# Mutating a nanobody against Cmr5

The target is Cmr5, a protein associated with the type III-B CRISPR module of Desulfitobacterium dehalogenans. The site is a helical surface that mixes aromatic and aliphatic side chains with charged ones, and the binder is a 115-residue nanobody.

Target sequence: MSVKSFYLERAKYAYDEIVEFKKKHSNNQSKSQSKLKSYSKSIPSYIKMNGLLATVAFLNNKRNGNDSVDKEAYKGLYDITVKWLKQAGFLKIENNDLLDSLVKSSPSKYKNVEREVLSLFTWIRRFAEGELEGED

Starting nanobody: QVQLQESGGGLVQAGGSLRLSCAVSGIIISSAVLYWYRQAPGKQRELVAIIFTNGLKLYADSAKGRFTISRDNTKNTVYLQMDNLKPEDTAVYYCNARIYTVSYWGQGTQVTVSS

The two are predicted to dock like this:
């Protein structure tokens, strides 16, 4: 069985998702683009300081919040992360519940997923900066 | 209206080189993300190389150090230079261009590397 590299696929995925977010939140909804750009810069630092589980709990709370602009940005980052982890086979996630999946993960799987989310956000941050409108 | 035409494929001995070209019409490639894919017999299509609008280039592990993606905006053409070819590089090679949310595909060109 050959070792699978996600480097190229990760970059393509991140680009595609950022462009789709831009399309969804264009024109009168561009404030969510600025927010996603800003928040995508903060996620890697939040993970390094507080761990993946705390970061996911924060995202989960914010994506269900009352501010529609913030909610859409956080929902975007949460959904992008869940979708990638599922399609790349890193984690089994049911009912869009990333927290539950992480809590049930072995320490080695948790660490592997944390590394992968950090790698994904390297590209998310880069493409958000290059493609999304608004100040960060 | 948008057309991608691959060329430069053929039969080559292992260790040899080929340069694939993809002539693009109907869009301006400086605004596109450009890809090379390949599909070997009995295998799924795989991404080989990307060149982004800002000039960043990425390669699959199987292609690193041997393949180079490039573009010529004046000719509206994207290239894949393939060096030190191996039999396992035998495949149909496709170019793909993405503008915003829309993708366009070429018809492919056959590359066959004999041992």
């Amino acid at each position: 069985m050959s070792v699978k590299s996600f480097y190229l696929e990760r970059a393509k995925y991140a680009y595609d998702e950022i462009v789709e977010f831009k399309k969804k939140h264009s024109n009168n909804q561009s404030k969510s683009q600025s927010k996603l750009k800003s928040y995508s810069k903060s996620i890697p630092s939040y993970i390094k300081m507080n761990g993946l589980l705390a970061t996911v709990a924060f995202l989960n709370n914010k994506r269900n919040g009352n501010d529609s602009v913030d909610k859409e940005a956080y929902k975007g980052l949460y959904d992008i992360t869940v979708k990638w982890l599922k399609q790349a086979g890193f984690l089994k996630i049911e009912n869009n519940d990333l927290l539950d999946s992480l809590v049930k993960s072995s320490p080695s799987k948790y660490k592997n997923v944390e590394r992968e989310v950090l790698s994904l956000f390297t590209w998310i941050r880069r493409f958000a900066e290059g493609e999304l409108e608004g100040e960060d | 209206q948008v057309q991608l035409q691959e060329s430069g494929g053929g039969l080559v001995q292992a260790g040899g080189s080929l340069r694939l070209s993809c002539a693009v019409s109907g869009i301006i490639i400086s605004s596109a993300v450009l890809y090379w894919y390949r599909q070997a017999p009995g295998k799924q299509r795989e991404l080989v190389a990307i060149i982004f609008t800002n000039g960043l280039k990425l390669y699959a592990d199987s292609a690193k150090g041997r393949f180079t993606i490039s573009r010529d905006n004046t000719k509206n053409t994207v290239y894949l230079q393939m060096d030190n070819l191996k039999p396992e590089d035998t495949a149909v090679y496709y170019c793909n261009a993405r503008i915003y949310t829309v993708s366009y595909w070429g018809q492919g060109t056959q590359v066959t590397v004999s041992s």

All structures and effects on binding described here are computed, not measured. Numbering runs sequentially along each chain rather than following an antibody scheme. Each round mutates the template, meaning the best nanobody so far.

## Round 1: F52S/R98M

F52 in CDR2 rests against target Y15 and F127. R98 in CDR3 forms salt bridges with target D16 and E20, near the like-charged K12. Does F52S/R98M hold the target more firmly than the template does?

Prediction: No, far less firmly. The variant has no reliable pose. Losing the aromatic ring or the salt bridges could each be responsible.

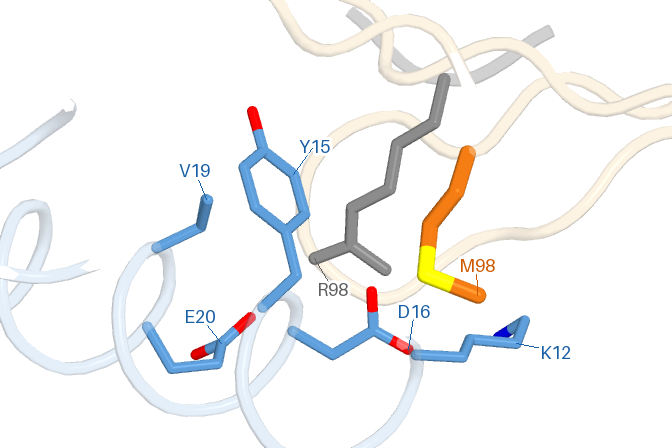
R98M near target K12, Y15, D16, V19 and E20, with the old side chain gray, the new one orange and target residues blue. Each close-up shows one of several predicted models, with close polar atoms joined by dashes; only those that persist from model to model count as bonds in the text.

## Round 2: L56F/Y100P

L56 in CDR2 touches target W123 and R126, while Y100 in CDR3 lies against target V19, K22 and K23. Does L56F/Y100P retain, exceed or fall short of the template's binding?

Prediction: It falls far short, and its placement is uncertain. Proline removes a broad ring and restricts the backbone, while phenylalanine adds bulk, so either might hurt.

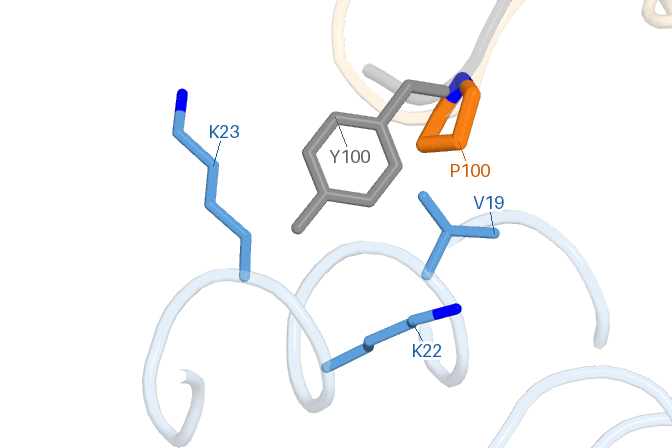
Y100P laid onto the earlier pose, beside target V19, K22 and K23.

## Round 3: L56F

Here only the leucine against target W123 and R126 changes. Is L56F likely to gain or lose affinity?

Prediction: It is likely to lose a great deal. No dependable complex emerges even with the binder's Y100 intact, suggesting that a rigid ring fits poorly in the leucine's space.

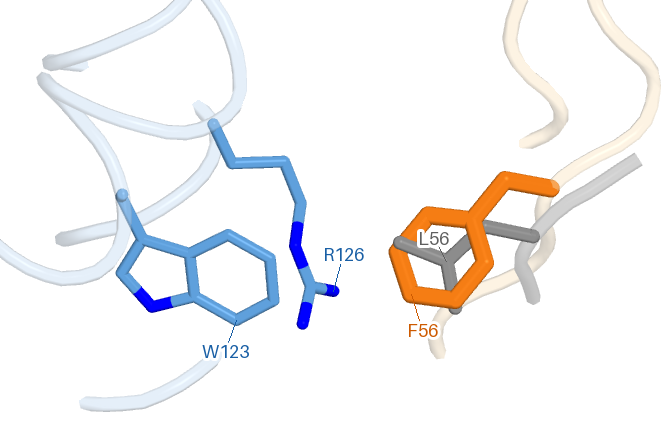
L56F with target W123 and R126.

## Round 4: Y35W/F52G

Y35 in CDR1 meets target K12, and the binder's F52 meets target Y15 and F127. Is Y35W/F52G tolerated without loss of affinity?

Prediction: No, much affinity is lost, and new contacts cannot be assigned. Glycine gives up the aromatic packing and tryptophan may crowd its neighbours, but their effects cannot be separated.

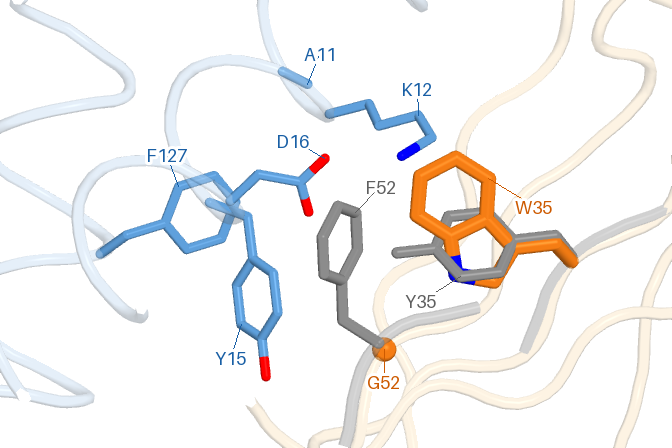
Y35W/F52G laid onto the earlier pose, with target A11, K12, Y15, D16 and F127.

## Round 5: I50L/L58I

In CDR2, I50 touches target L8, and L58 nestles against target Y7, L8 and W123. Does I50L/L58I leave the target more firmly bound?

Prediction: No, much less firmly, with no trustworthy pose. Both mutations keep size and hydrophobicity but move a branch point, so shape probably matters at one or both positions.

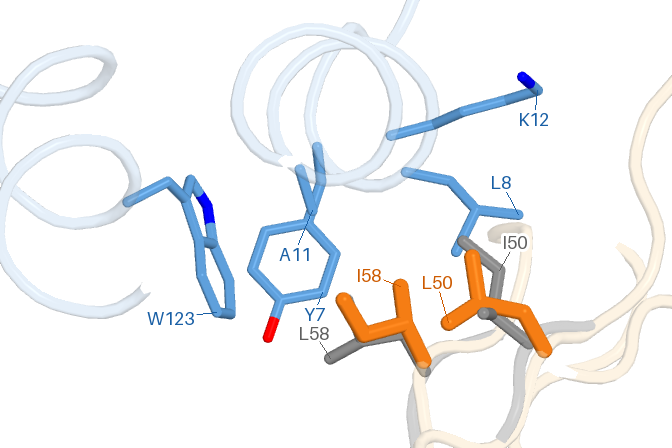
I50L/L58I laid onto the earlier pose, with target Y7, L8, A11, K12 and W123.

## Round 6: N54D

N54 in CDR2 makes no lasting contact with the target. Does N54D match, exceed or fall short of the template's binding?

Prediction: It far exceeds it. D54 forms a salt bridge with target R126. Aspartate is about the size of asparagine, so it likely adds attraction without disturbing nearby packing. N54D joins the template.

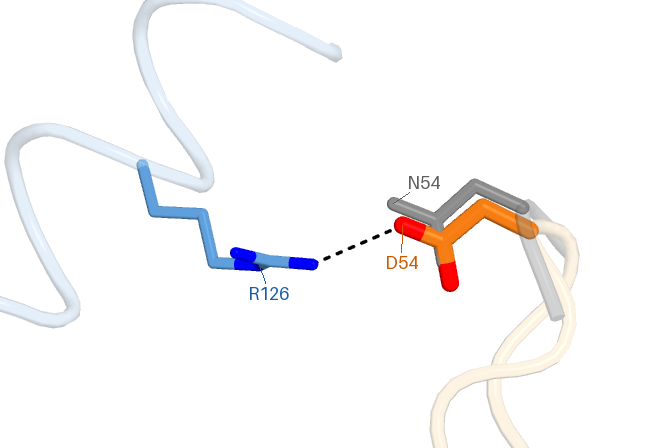
N54D with target R126.

## Round 7: T101Y

In the new template, T101 in CDR3 sits against target V19, E20 and K23. Should T101Y gain or lose affinity?

Prediction: It should lose heavily. Y101 touches only target K23, and the binder's R98 loses its salt bridge to target E20. The large ring may unsettle the loop. The template keeps T101.

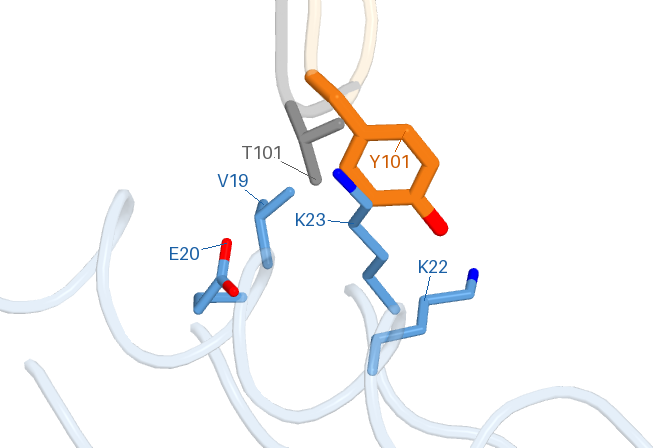
T101Y with target V19, E20, K22 and K23.

## Round 8: T101I

The same threonine, against target V19, E20 and K23, now becomes isoleucine. Is T101I tolerated?

Prediction: Yes, with affinity about unchanged, and the template stays. I101 also touches only target K23, so losing the other contacts hardly explains the tyrosine result. A compact, beta-branched shape may matter more.

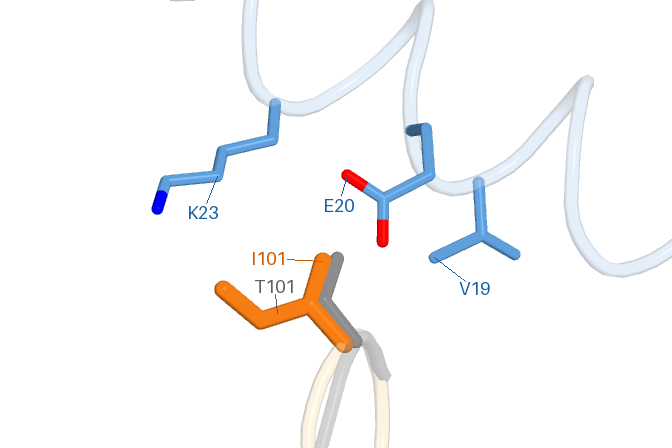
T101I with target V19, E20 and K23.

## Round 9: F52Y

F52Y adds a hydroxyl to the ring lying against target Y15 and F127. Is the target held more firmly?

Prediction: Yes, more firmly. Y52 keeps the same aromatic partners, so the contacts do not explain the gain. The template now carries F52Y/N54D.

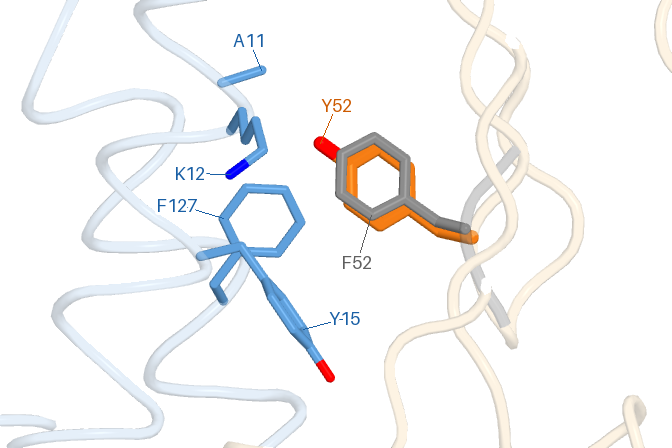
F52Y with target A11, K12, Y15 and F127.

## Round 10: Y52R/L56I

The binder's Y52 contacts target Y15 and F127, and its L56 contacts target W123 and R126. Does Y52R/L56I retain, exceed or fall short of the template's binding?

Prediction: It falls far short, with no convincing bound arrangement. A flexible charge may suit the aromatic patch poorly, or isoleucine's branching may spoil the fit at 56.

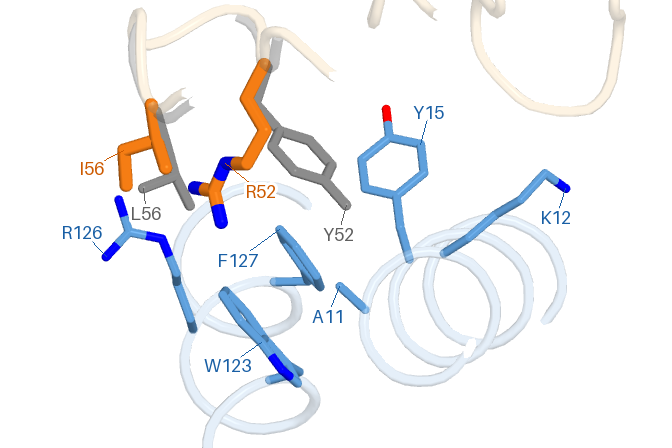
Y52R/L56I laid onto the earlier pose, with target A11, K12, Y15, W123, R126 and F127.

## Round 11: I28P

I28 in CDR1 has no consistent partner on the target. Is I28P likely to gain or lose affinity?

Prediction: Likely neither. P28 also stays out of steady contact, which may be why a restrictive proline is accepted here. The mutation is not carried forward.

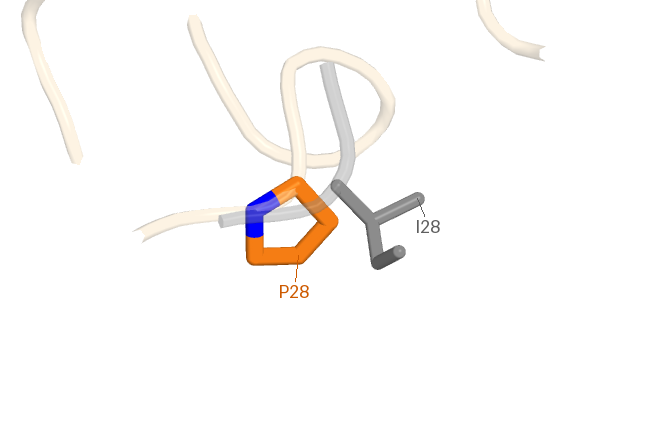
I28P, with no target residue near enough to draw.

## Round 12: I50F/T101H

The binder's I50 touches target L8, and its T101 touches target V19, E20 and K23. Is I50F/T101H tolerated without loss of affinity?

Prediction: No, affinity is lost. F50 trades target L8 for F127, and H101 reaches only target K23. The binder's Y52 gains packing and a hydrogen bond with target E131, while its R98 stops packing against target D16. The larger side chains may shift the interface, though neither can be blamed alone.

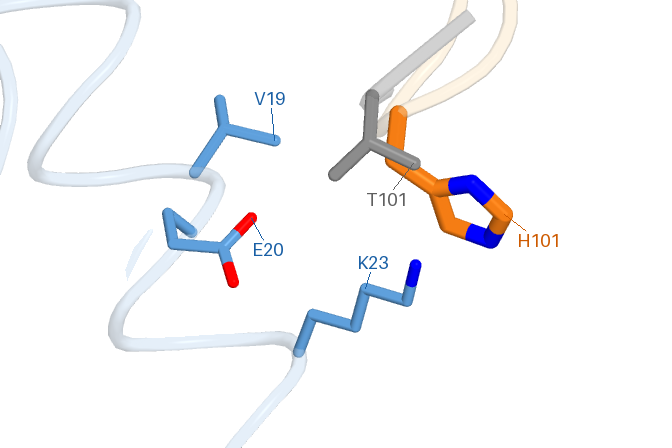
T101H with target V19, E20 and K23.

## Round 13: R98K/I99L

In the current template, R98 lies against target Y15 and D16, forms a salt bridge with D16 and sits near the positive K12. Its CDR3 neighbour I99 has no stable target contact. Does R98K/I99L match, exceed or fall short of the template's binding?

Prediction: It exceeds it. K98 keeps the packing and salt bridge without the close approach to target K12, and L99 gains no steady contact. Reduced repulsion is plausible, but the mutations are not tested separately. Both enter the template.

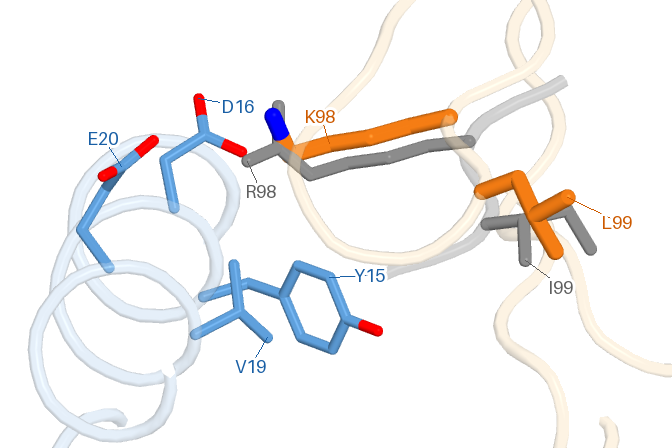
R98K/I99L with target Y15, D16, V19 and E20.

## Round 14: T53S

T53 in CDR2 does not steadily touch the target. Is T53S likely to gain or lose affinity?

Prediction: It is likely to lose a great deal. S53 makes no steady contact either, yet the binder's Y100 loses its contact with target V19. Threonine's methyl may support the loop's shape, although the contacts leave so large an effect unexplained.

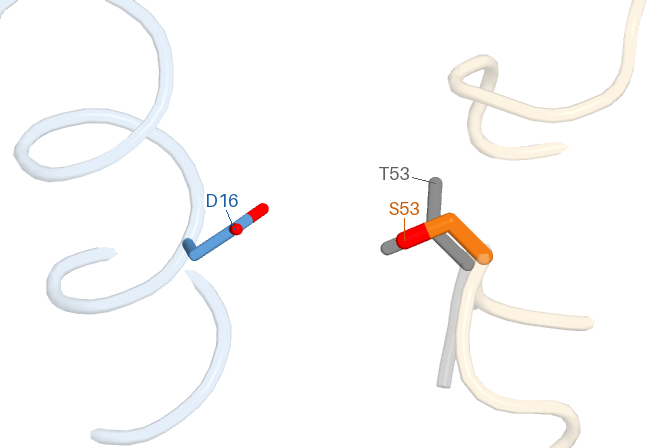
T53S near target D16, with the old binder laid onto the new pose.

## Round 15: L58I

L58I alone changes the CDR2 leucine that meets target Y7, L8 and W123. Does it leave the target more firmly bound?

Prediction: No, far less firmly, and the nanobody cannot be placed reliably. Branching nearer the backbone probably disrupts a close hydrophobic fit. This could also account for round 5, leaving the effect of I50L unknown.

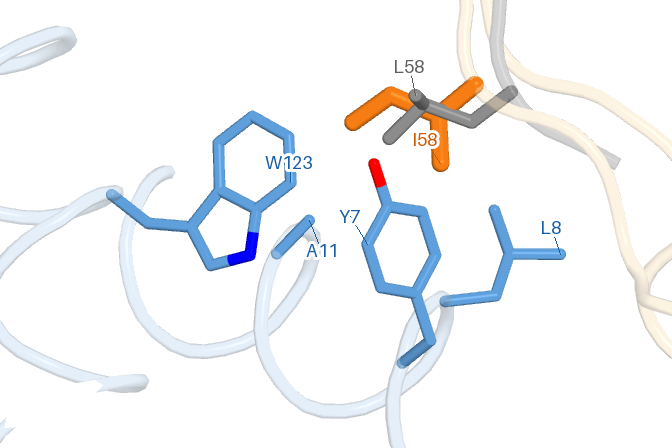
L58I with target Y7, L8, A11 and W123.

## F52Y/N54D/R98K/I99L

The best design overall carries these four mutations. It has a confidently modelled interface and is predicted to bind far better than the starting nanobody.

Final sequence: QVQLQESGGGLVQAGGSLRLSCAVSGIIISSAVLYWYRQAPGKQRELVAIIYTDGLKLYADSAKGRFTISRDNTKNTVYLQMDNLKPEDTAVYYCNAKLYTVSYWGQGTQVTVSS

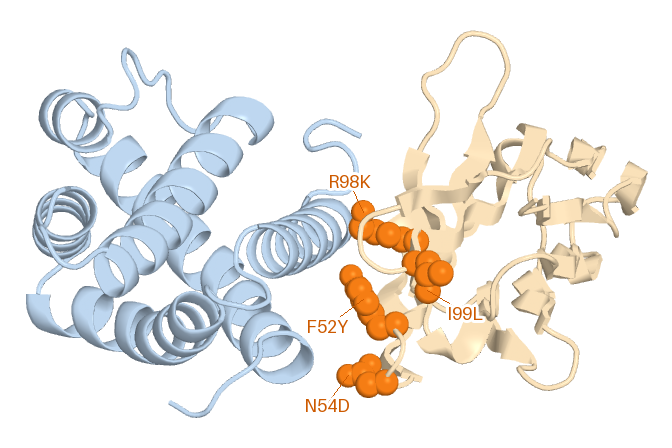
The final complex, with the target pale blue, the binder pale orange and side chains that differ from the start as orange spheres.

## What does this target want from a binder?

The predictions favor closely fitted hydrophobic packing from CDR2. That means leucine at 56 against target W123 and R126, leucine at 58 against target Y7, L8 and W123, and an aromatic ring at 52, preferably tyrosine, against target Y15 and F127. The binder's V33, Y35, L47 and I50 extend this surface across target L8, K12 and Y15.

They also favor complementary charges: aspartate at 54 for target R126, and lysine at 98, tested together with L99, for target D16. In CDR3, Y100 covers target V19, K22 and K23 and hydrogen bonds to the K23 backbone, while position 101 suits a compact threonine or isoleucine.

The predictions argue against phenylalanine at 56, isoleucine at 58, tyrosine at 101 and serine at 53. Every variant lacking the aromatic ring at 52 or 100 also fares poorly, though each carries a second mutation. Even a conservative swap, or one at a residue with no steady target contact, can carry a large predicted cost.